# Designing a minibinder against RimM

The target is the ribosome maturation factor RimM from Collinsella. Its binding site combines hydrophobic side chains on strands and loops with polar and charged neighbors.

Target sequence: MRCLFRTIARIVKTHGSKGEVVAVAPRGLPFCLQAGLEVAIVPPSLDRDRFCLVESVSSERDRAAIIGFSGIHDLDAADSIVGCQVLASREDLALGSEFATLEELEGREVLDQHHGLLGTLIAIEETPAHPLWVVRDRNGRDILIPAVSAIILHVPDSGALEVSIPDGLLDLGANS

Starting binder, 75 residues: MISYFEKYLKGFEKKELEEFLEVLKKLGYTVEEDEEVLRIYNKNGKLIGEVPFSPIKEGQLEYLYSVFLEELKKQ

Predicted complex (target, then binder):
């Protein structure tokens, strides 16, 4: 089942003494935190509001950044959220369907406009540029499909995933 | 009685789930489990989410968080 709220970062350490933290996007996802975004820090705590706002984003590099959150303005508060995940509503995010999770997509058939059934989605790998869908064909060979908006056409709630793979891409995947 | 969480969850995910459920209980939610399903009810007794125990996968904790957060947004 597709979740409305999605994990978009994990808090890995504190930064400074005024409540900022370092947050890192999950593998295969671009960095989504920006000022004004409403988020939830999980696991929840009785001492924090259920939702808060991203107040600042600085030093963004390699899908990590320094984040200030509303209500978290000293080192003790920042320490309390190290190891937590940051979730946001998909309604507040501008993520294309190419960023759907393995949990949502595993086991689905992948159909190409020109080549028909390619196989079954078995994994999603990250790269610096985009996720890669790993599709296993009926012969047990793996086809690596860049998960980009030009290739990923339709990701329905259930059933087959629809793609449009350029011919050159299949030739590269077939070579060795 | 055997805890189905102990049977299907491991390590870090078990600890994080336990922390989440403890907060839910302190907020007045009810958590019920049987051999097949974990169920979460709000303060008014309304079922807000259920998760099958088998198989337990990495993304199921995210689902439980989403169910909780969605309920808060519907209020």
């Amino acid at each position: 089942m597709r979740c409305l709220f999605r994990t978009i970062a994990r808090i890995v350490k504190t930064h400074g003494s005024k409540g900022e933290v370092v947050a890192v996007a999950p593998r295969g996802l671009p960095f989504c935190l920006q000022a004004g975004l409403e988020v939830a820090i999980v696991p929840p705590s009785l001492d924090r509001d259920r939702f808060c706002l991203v107040e600042s984003v600085s030093s963004e590099r390699d899908r990590a950044a320094i984040i200030g959150f509303s209500g978290i303005h000293d080192l003790d508060a920042a320490d309390s959220i190290v190891g937590c995940q940051v979730l946001a509503s998909r309604e507040d995010l501008a993520l294309g369907s190419e960023f759907a999770t393995l949990e949502e997509l595993e086991g689905r058939e992948v159909l190409d406009q020109h080549h028909g059934l390619l196989g079954t989605l078995i994994a999603i790998e990250e790269t610096p540029a985009h996720p890669l869908w790993v599709v296993r064909d009926r012969n047990g060979r793996d086809i690596l499909i860049p998960a980009v908006s030009a290739i990923i056409l339709h990701v329905p709630d259930s059933g087959a995933l629809e793609v449009s793979i350029p011919d050159g891409l299949l030739d590269l995947g077939a070579n060795s | 009685m055997i805890s189905y969480f102990e049977k299907y969850l491991k390590g870090f995910e078990k600890k994080e789930l336990e922390e989440f459920l403890e907060v839910l209980k302190k907020l007045g939610y009810t958590v019920e489990e049987d051999e097949e399903v974990l169920r979460i009810y709000n303060k008014n007794g309304k079922l807000i989410g259920e998760v099958p125990f088998s198989p337990i996968k990495e993304g199921q904790l995210e689902y439980l968080y989403s169910v909780f957060l969605e309920e808060l947004k519907k209020q």

All structures and outcomes here are computed, not measured, with each effect reflecting how a predicted interface is rated. Each variant is made from, and compared with, the working design, meaning the best one so far.

## 1. L27Q+F68T

Q: What does L27Q+F68T do to the starting binder?

A: It causes a large predicted loss. Beforehand, L27 in helix 2 rests against target L46, and F68 in helix 3 against target P44 and R50. The variant cannot be placed reliably. Turning these hydrophobic contacts polar is a likely cause, though neither substitution is isolated.

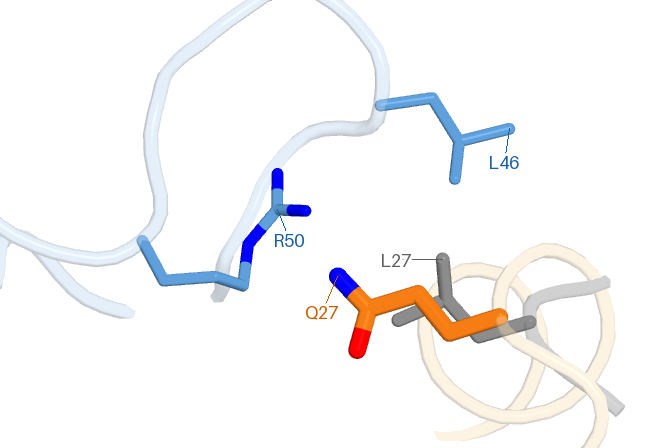
L27Q overlaid on the earlier pose near target L46 and R50, with the old side chain gray, the new one orange and target residues blue. Dashes in these pictures mark polar contacts in a single prediction; the description keeps to bonds found in a majority of the models.

## 2. E58G+L72E

Q: How does E58G+L72E fare?

A: It is predicted to be beneficial and becomes the working design. In helix 3, L72 contacts target R50 and F51, while E72 keeps only R50, whose positive charge may suit it. Loop position 58, previously without a lasting contact, now grazes target E103. Binder E62 also moves against target R6 and near E104. Either substitution could be responsible.

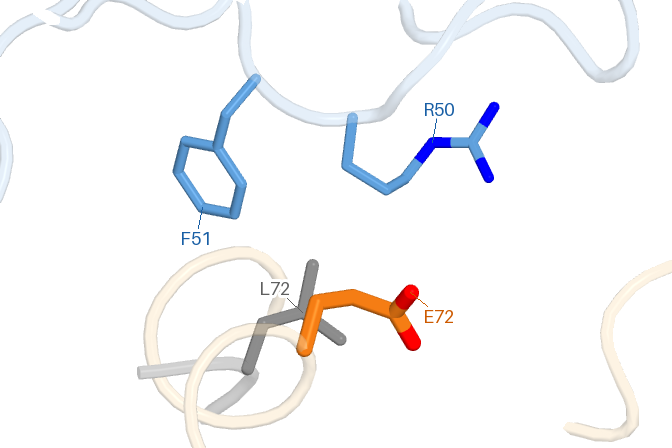
L72E beside target R50 and F51.

## 3. L27D+L69D

Q: What happens with L27D+L69D?

A: The pair is computed to be strongly unfavorable. L69 in helix 3 nestles among target F5, A40, F51 and L87. D69 loses A40 and L87 and forms a salt bridge with target R50, while D27 still meets target L46. The binder shifts, suggesting that the hydrophobic patch accommodates a charge poorly.

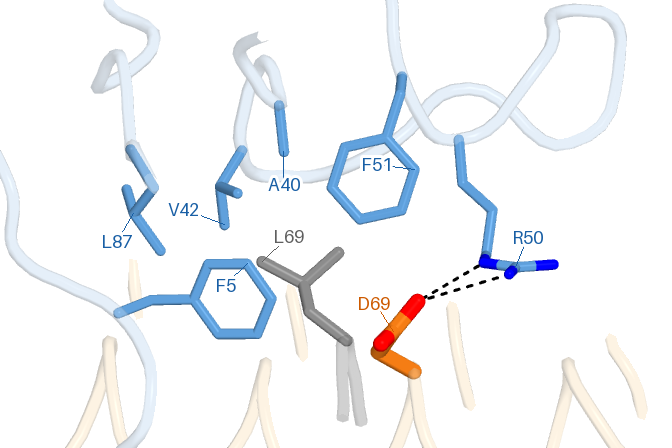
L69D with target F5, A40, V42, R50, F51 and L87.

## 4. L69W+E70W+K73Y

Q: What is the effect of L69W+E70W+K73Y in helix 3?

A: It is predicted to impair binding severely. The substitutions replace L69 in its hydrophobic patch, E70 against target L4 and F5, and K73, which pairs with target E38. Three bulky aromatics may crowd this face, but there is no dependable pose to confirm that.

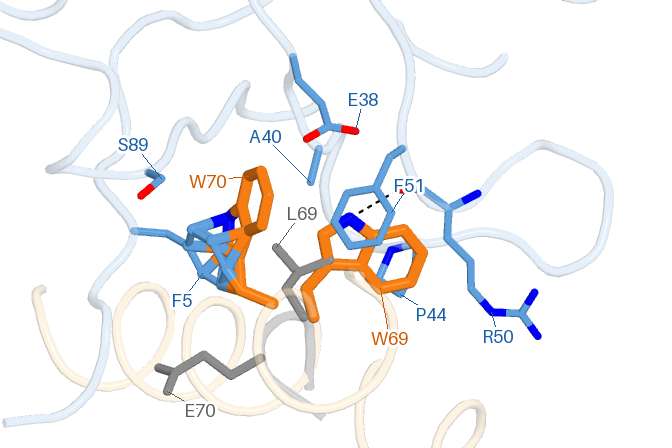
L69W+E70W with target F5, E38, A40, P44, R50, F51 and S89.

## 5. E16D+F20A+E62Q

Q: How does E16D+F20A+E62Q compare?

A: It is predicted to be neutral and is not kept. In helix 2, the shorter D16 loses target P43 and Q85, and A20 loses target P44. In helix 3, Q62 retains a hydrogen bond to the target T7 backbone and replaces a like-charge encounter with target E104 by a hydrogen bond. These effects may cancel.

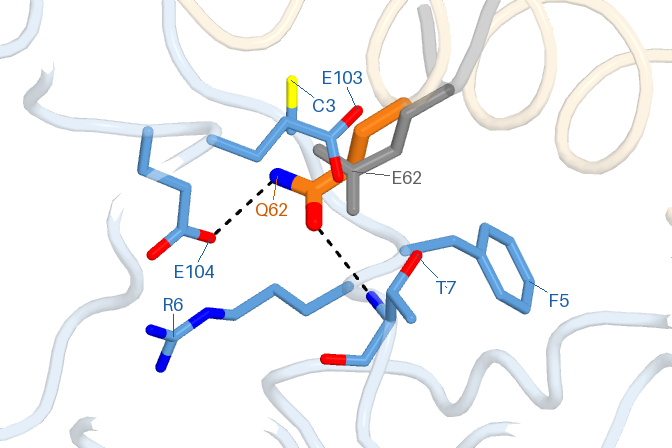
E62Q with target R6, T7, E103 and E104.

## 6. F20L+K73E

Q: What follows from F20L+K73E?

A: The computed result is essentially unchanged, and the working design stays. L20 contacts target P44 as F20 does. E73 still touches target F51 but trades the salt bridge with target E38 for neighboring negative charges, which suggests that this bridge is dispensable.

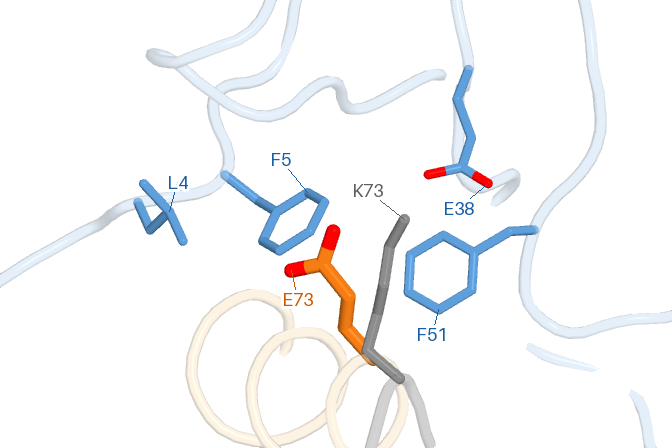
K73E near target L4, F5, E38 and F51.

## 7. E6M+L27V+Y65F

Q: What does E6M+L27V+Y65F bring?

A: It brings a predicted gain and is carried forward. In helix 3, F65 keeps the tyrosine's contacts with target V42 and P43, a nonpolar surface that may prefer a ring without a hydroxyl. V27 only brushes target L46 and R50, and position 6 in helix 1 has no stable contact either way. Salt bridges also appear from binder E16 to target R10 and binder E72 to target R50, so credit is uncertain.

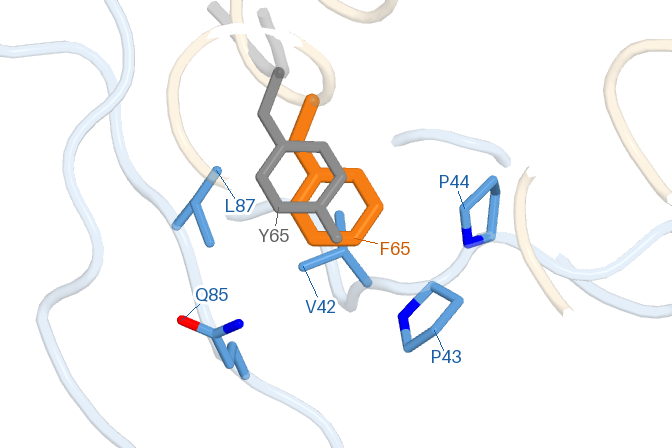
Y65F with target V42, P43, P44, Q85 and L87.

## 8. F68I+L69R+E72V

Q: How does the binder respond to F68I+L69R+E72V?

A: The variant is predicted to be highly deleterious. It gives up the ring against target P44, the leucine in the hydrophobic patch and the salt bridge to target R50, and no reliable pose emerges. A long, charged arginine plausibly fits that patch badly, although all three changes may contribute.

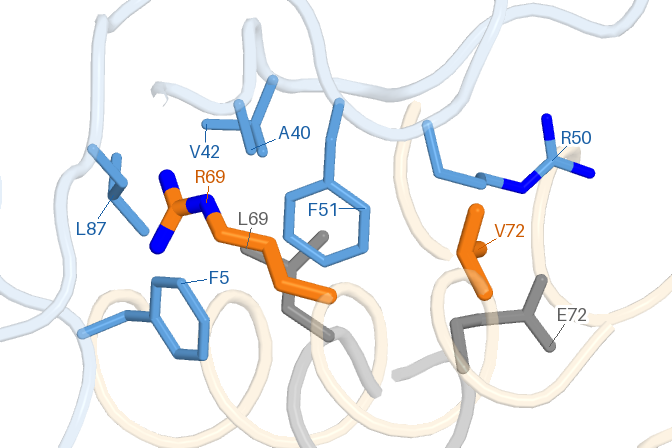
L69R+E72V overlaid on the earlier pose, with target F5, A40, V42, R50, F51 and L87.

## 9. E16L+F65L

Q: What comes of E16L+F65L?

A: It is computed to be unfavorable. L16 touches target P43 and Q85 but cannot keep glutamate's hydrogen bond to Q85 or salt bridge to target R10. L65 exchanges target P43 for L87, while binder L69 loses its own contact with L87. Both lost polar bonds and rearranged packing could matter.

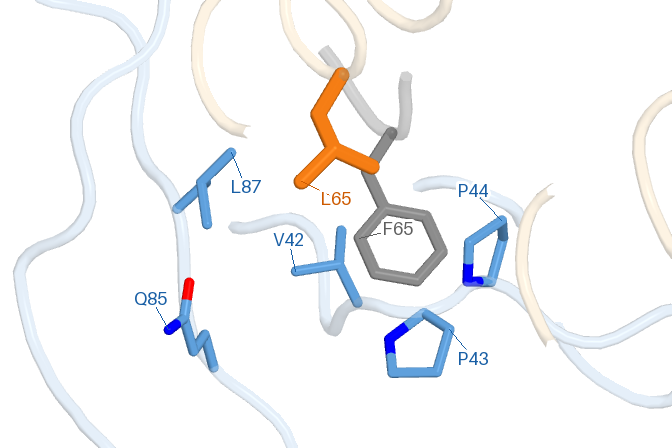
F65L among target V42, P43, P44, Q85 and L87.

## 10. F12E+E22K+V67A

Q: How does F12E+E22K+V67A turn out?

A: The prediction is neutral, and the variant is set aside. F12 in helix 2 only skims target R10, a contact that E12 lacks. Positions 22 and 67 have no persistent target partner before or after, which probably explains the tolerance.

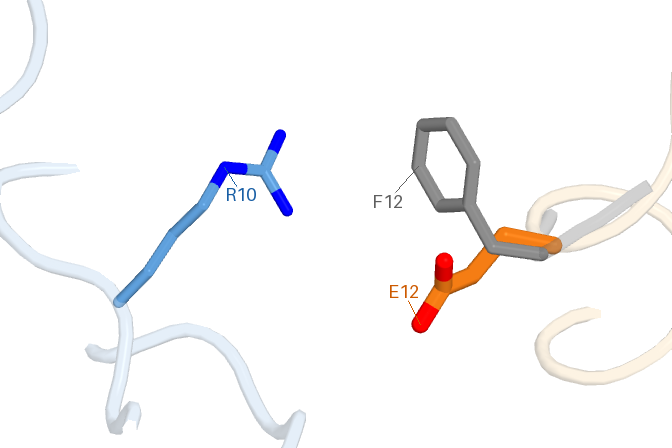
F12E near target R10.

## 11. K26R+F65L

Q: What is the outcome of K26R+F65L?

A: A large predicted loss follows. R26 in helix 2 preserves the lysine's contact with target L46. L65 again loses target P43, here touching V42, P44 and L87. Two losses sharing F65L point to a need for the ring, though the contacts do not explain why this one is larger.

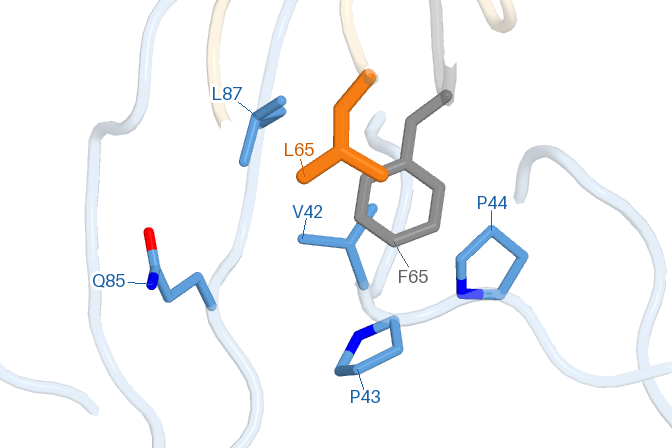
F65L beside target V42, P43, P44, Q85 and L87.

## 12. E16Q+V37A+I56F

Q: Where does E16Q+V37A+I56F lead?

A: It is predicted to improve binding and becomes the working design. Q16 gives up the salt bridge to target R10, keeps target P43 and Q85, and adds a hydrogen bond to the target G83 backbone. Unlike a carboxylate, its amide can donate such bonds, which may help. Strand position 37 and loop position 56 make no lasting target contacts, but could act indirectly.

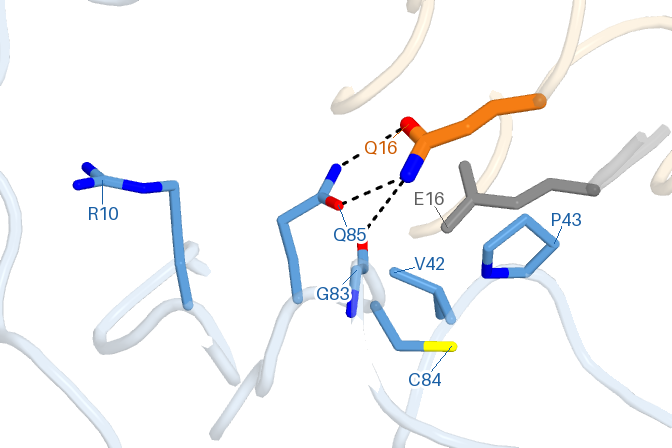
E16Q with target R10, P43, G83 and Q85.

## 13. Q16R+E62D+S66A

Q: What does Q16R+E62D+S66A do?

A: It is predicted to be deleterious. R16 keeps target P43 but loses the hydrogen bonds to target G83 and Q85. The shorter D62 no longer bonds to target T7. In helix 3, A66 still lies against target C3 and F5 but lacks the hydroxyl that bonds to the F5 backbone. Any of these missing bonds could contribute.

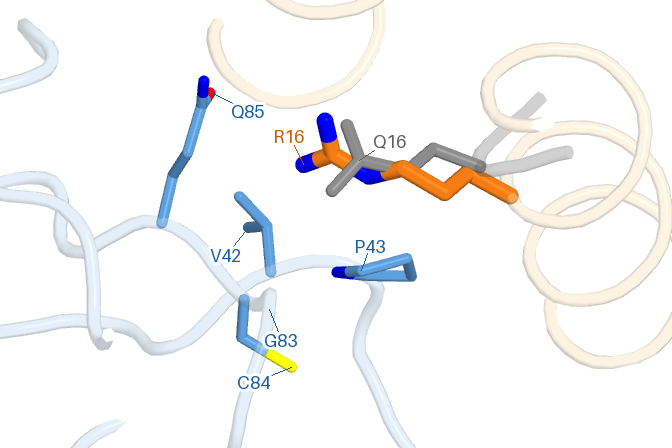
Q16R with target V42, P43, G83, C84 and Q85.

## 14. F56L+E62V

Q: What results from F56L+E62V?

A: The pair is computed to be very unfavorable. F56 has no stable target contact, whereas E62 makes hydrogen bonds to target T7 that a valine side chain cannot form. E62V is therefore the likelier cause, although the variant has no trustworthy pose to inspect.

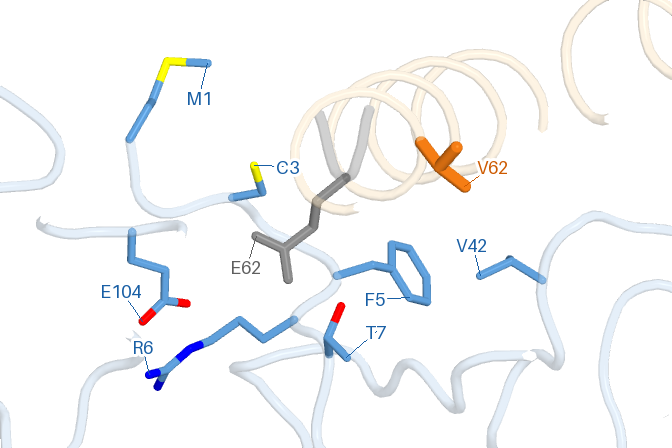
E62V overlaid on the earlier pose near target C3, F5, R6, T7 and E104.

## 15. V27L+I40L

Q: How does V27L+I40L perform?

A: It is predicted to be neutral, so the working design stands. Leucine at position 27 restores fuller contact with target L46, while strand position 40 remains without a regular partner. The extra reach at 27 appears to add little.

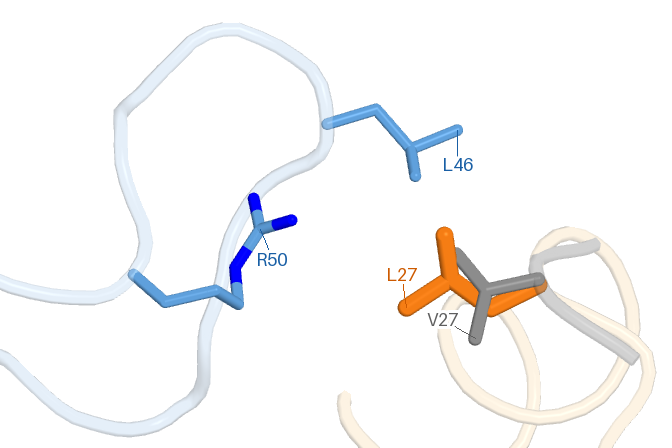
V27L beside target L46 and R50.

## 16. Y63F+F65A+E72S

Q: What happens with Y63F+F65A+E72S in helix 3?

A: It is predicted to impair binding greatly. F63 keeps target C3 but loses M1. A65 reaches only target V42, where the ring also covers P43 and P44, and S72 loses the salt bridge to target R50. The result fits the other losses on removing the ring at 65, without isolating that change.

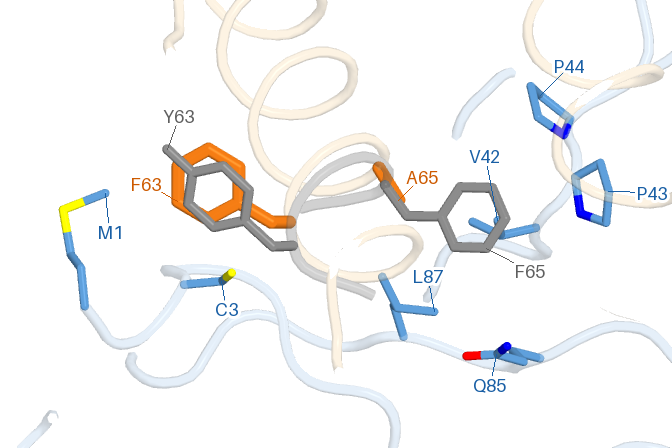
Y63F+F65A with target M1, C3, V42, P43 and P44.

## What this target wants

The best design is variant 12, carrying E6M+E16Q+L27V+V37A+I56F+E58G+Y65F+L72E. It shows a large predicted gain over the start, and its interface is modelled with confidence.

Final sequence: MISYFMKYLKGFEKKQLEEFLEVLKKVGYTVEEDEEALRIYNKNGKLIGEVPFSPFKGGQLEYLFSVFLEEEKKQ

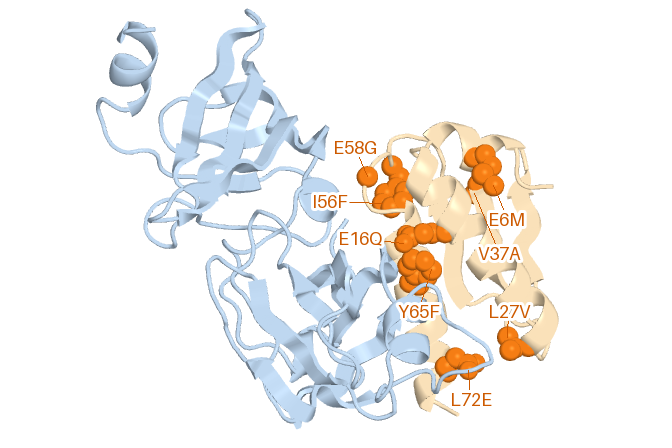
The final complex, with the target pale blue, the binder pale orange and side chains that differ from the start as orange spheres.

Because the substitutions come in groups, preferences at single positions are inferences. The predictions favor a hydrophobic face on binder helix 3: phenylalanine at 65 over target V42, P43 and P44, phenylalanine at 68 against target P44 and R50, and leucine at 69 among target F5, A40, F51 and L87.

Around that face, they favor polar side chains able to reach their partners: glutamate or glutamine at 62 for target T7, serine at 66 for the target F5 backbone, glutamate at 72 for target R50, and glutamine at 16 for target G83 and Q85. Binder position 27 accepts valine or leucine, and positions 20 and 73 tolerate some change.

The predictions argue against charged or oversized residues at binder position 69, removing the rings at 65 or 68, polar residues at 27, and short or nonpolar replacements at 62.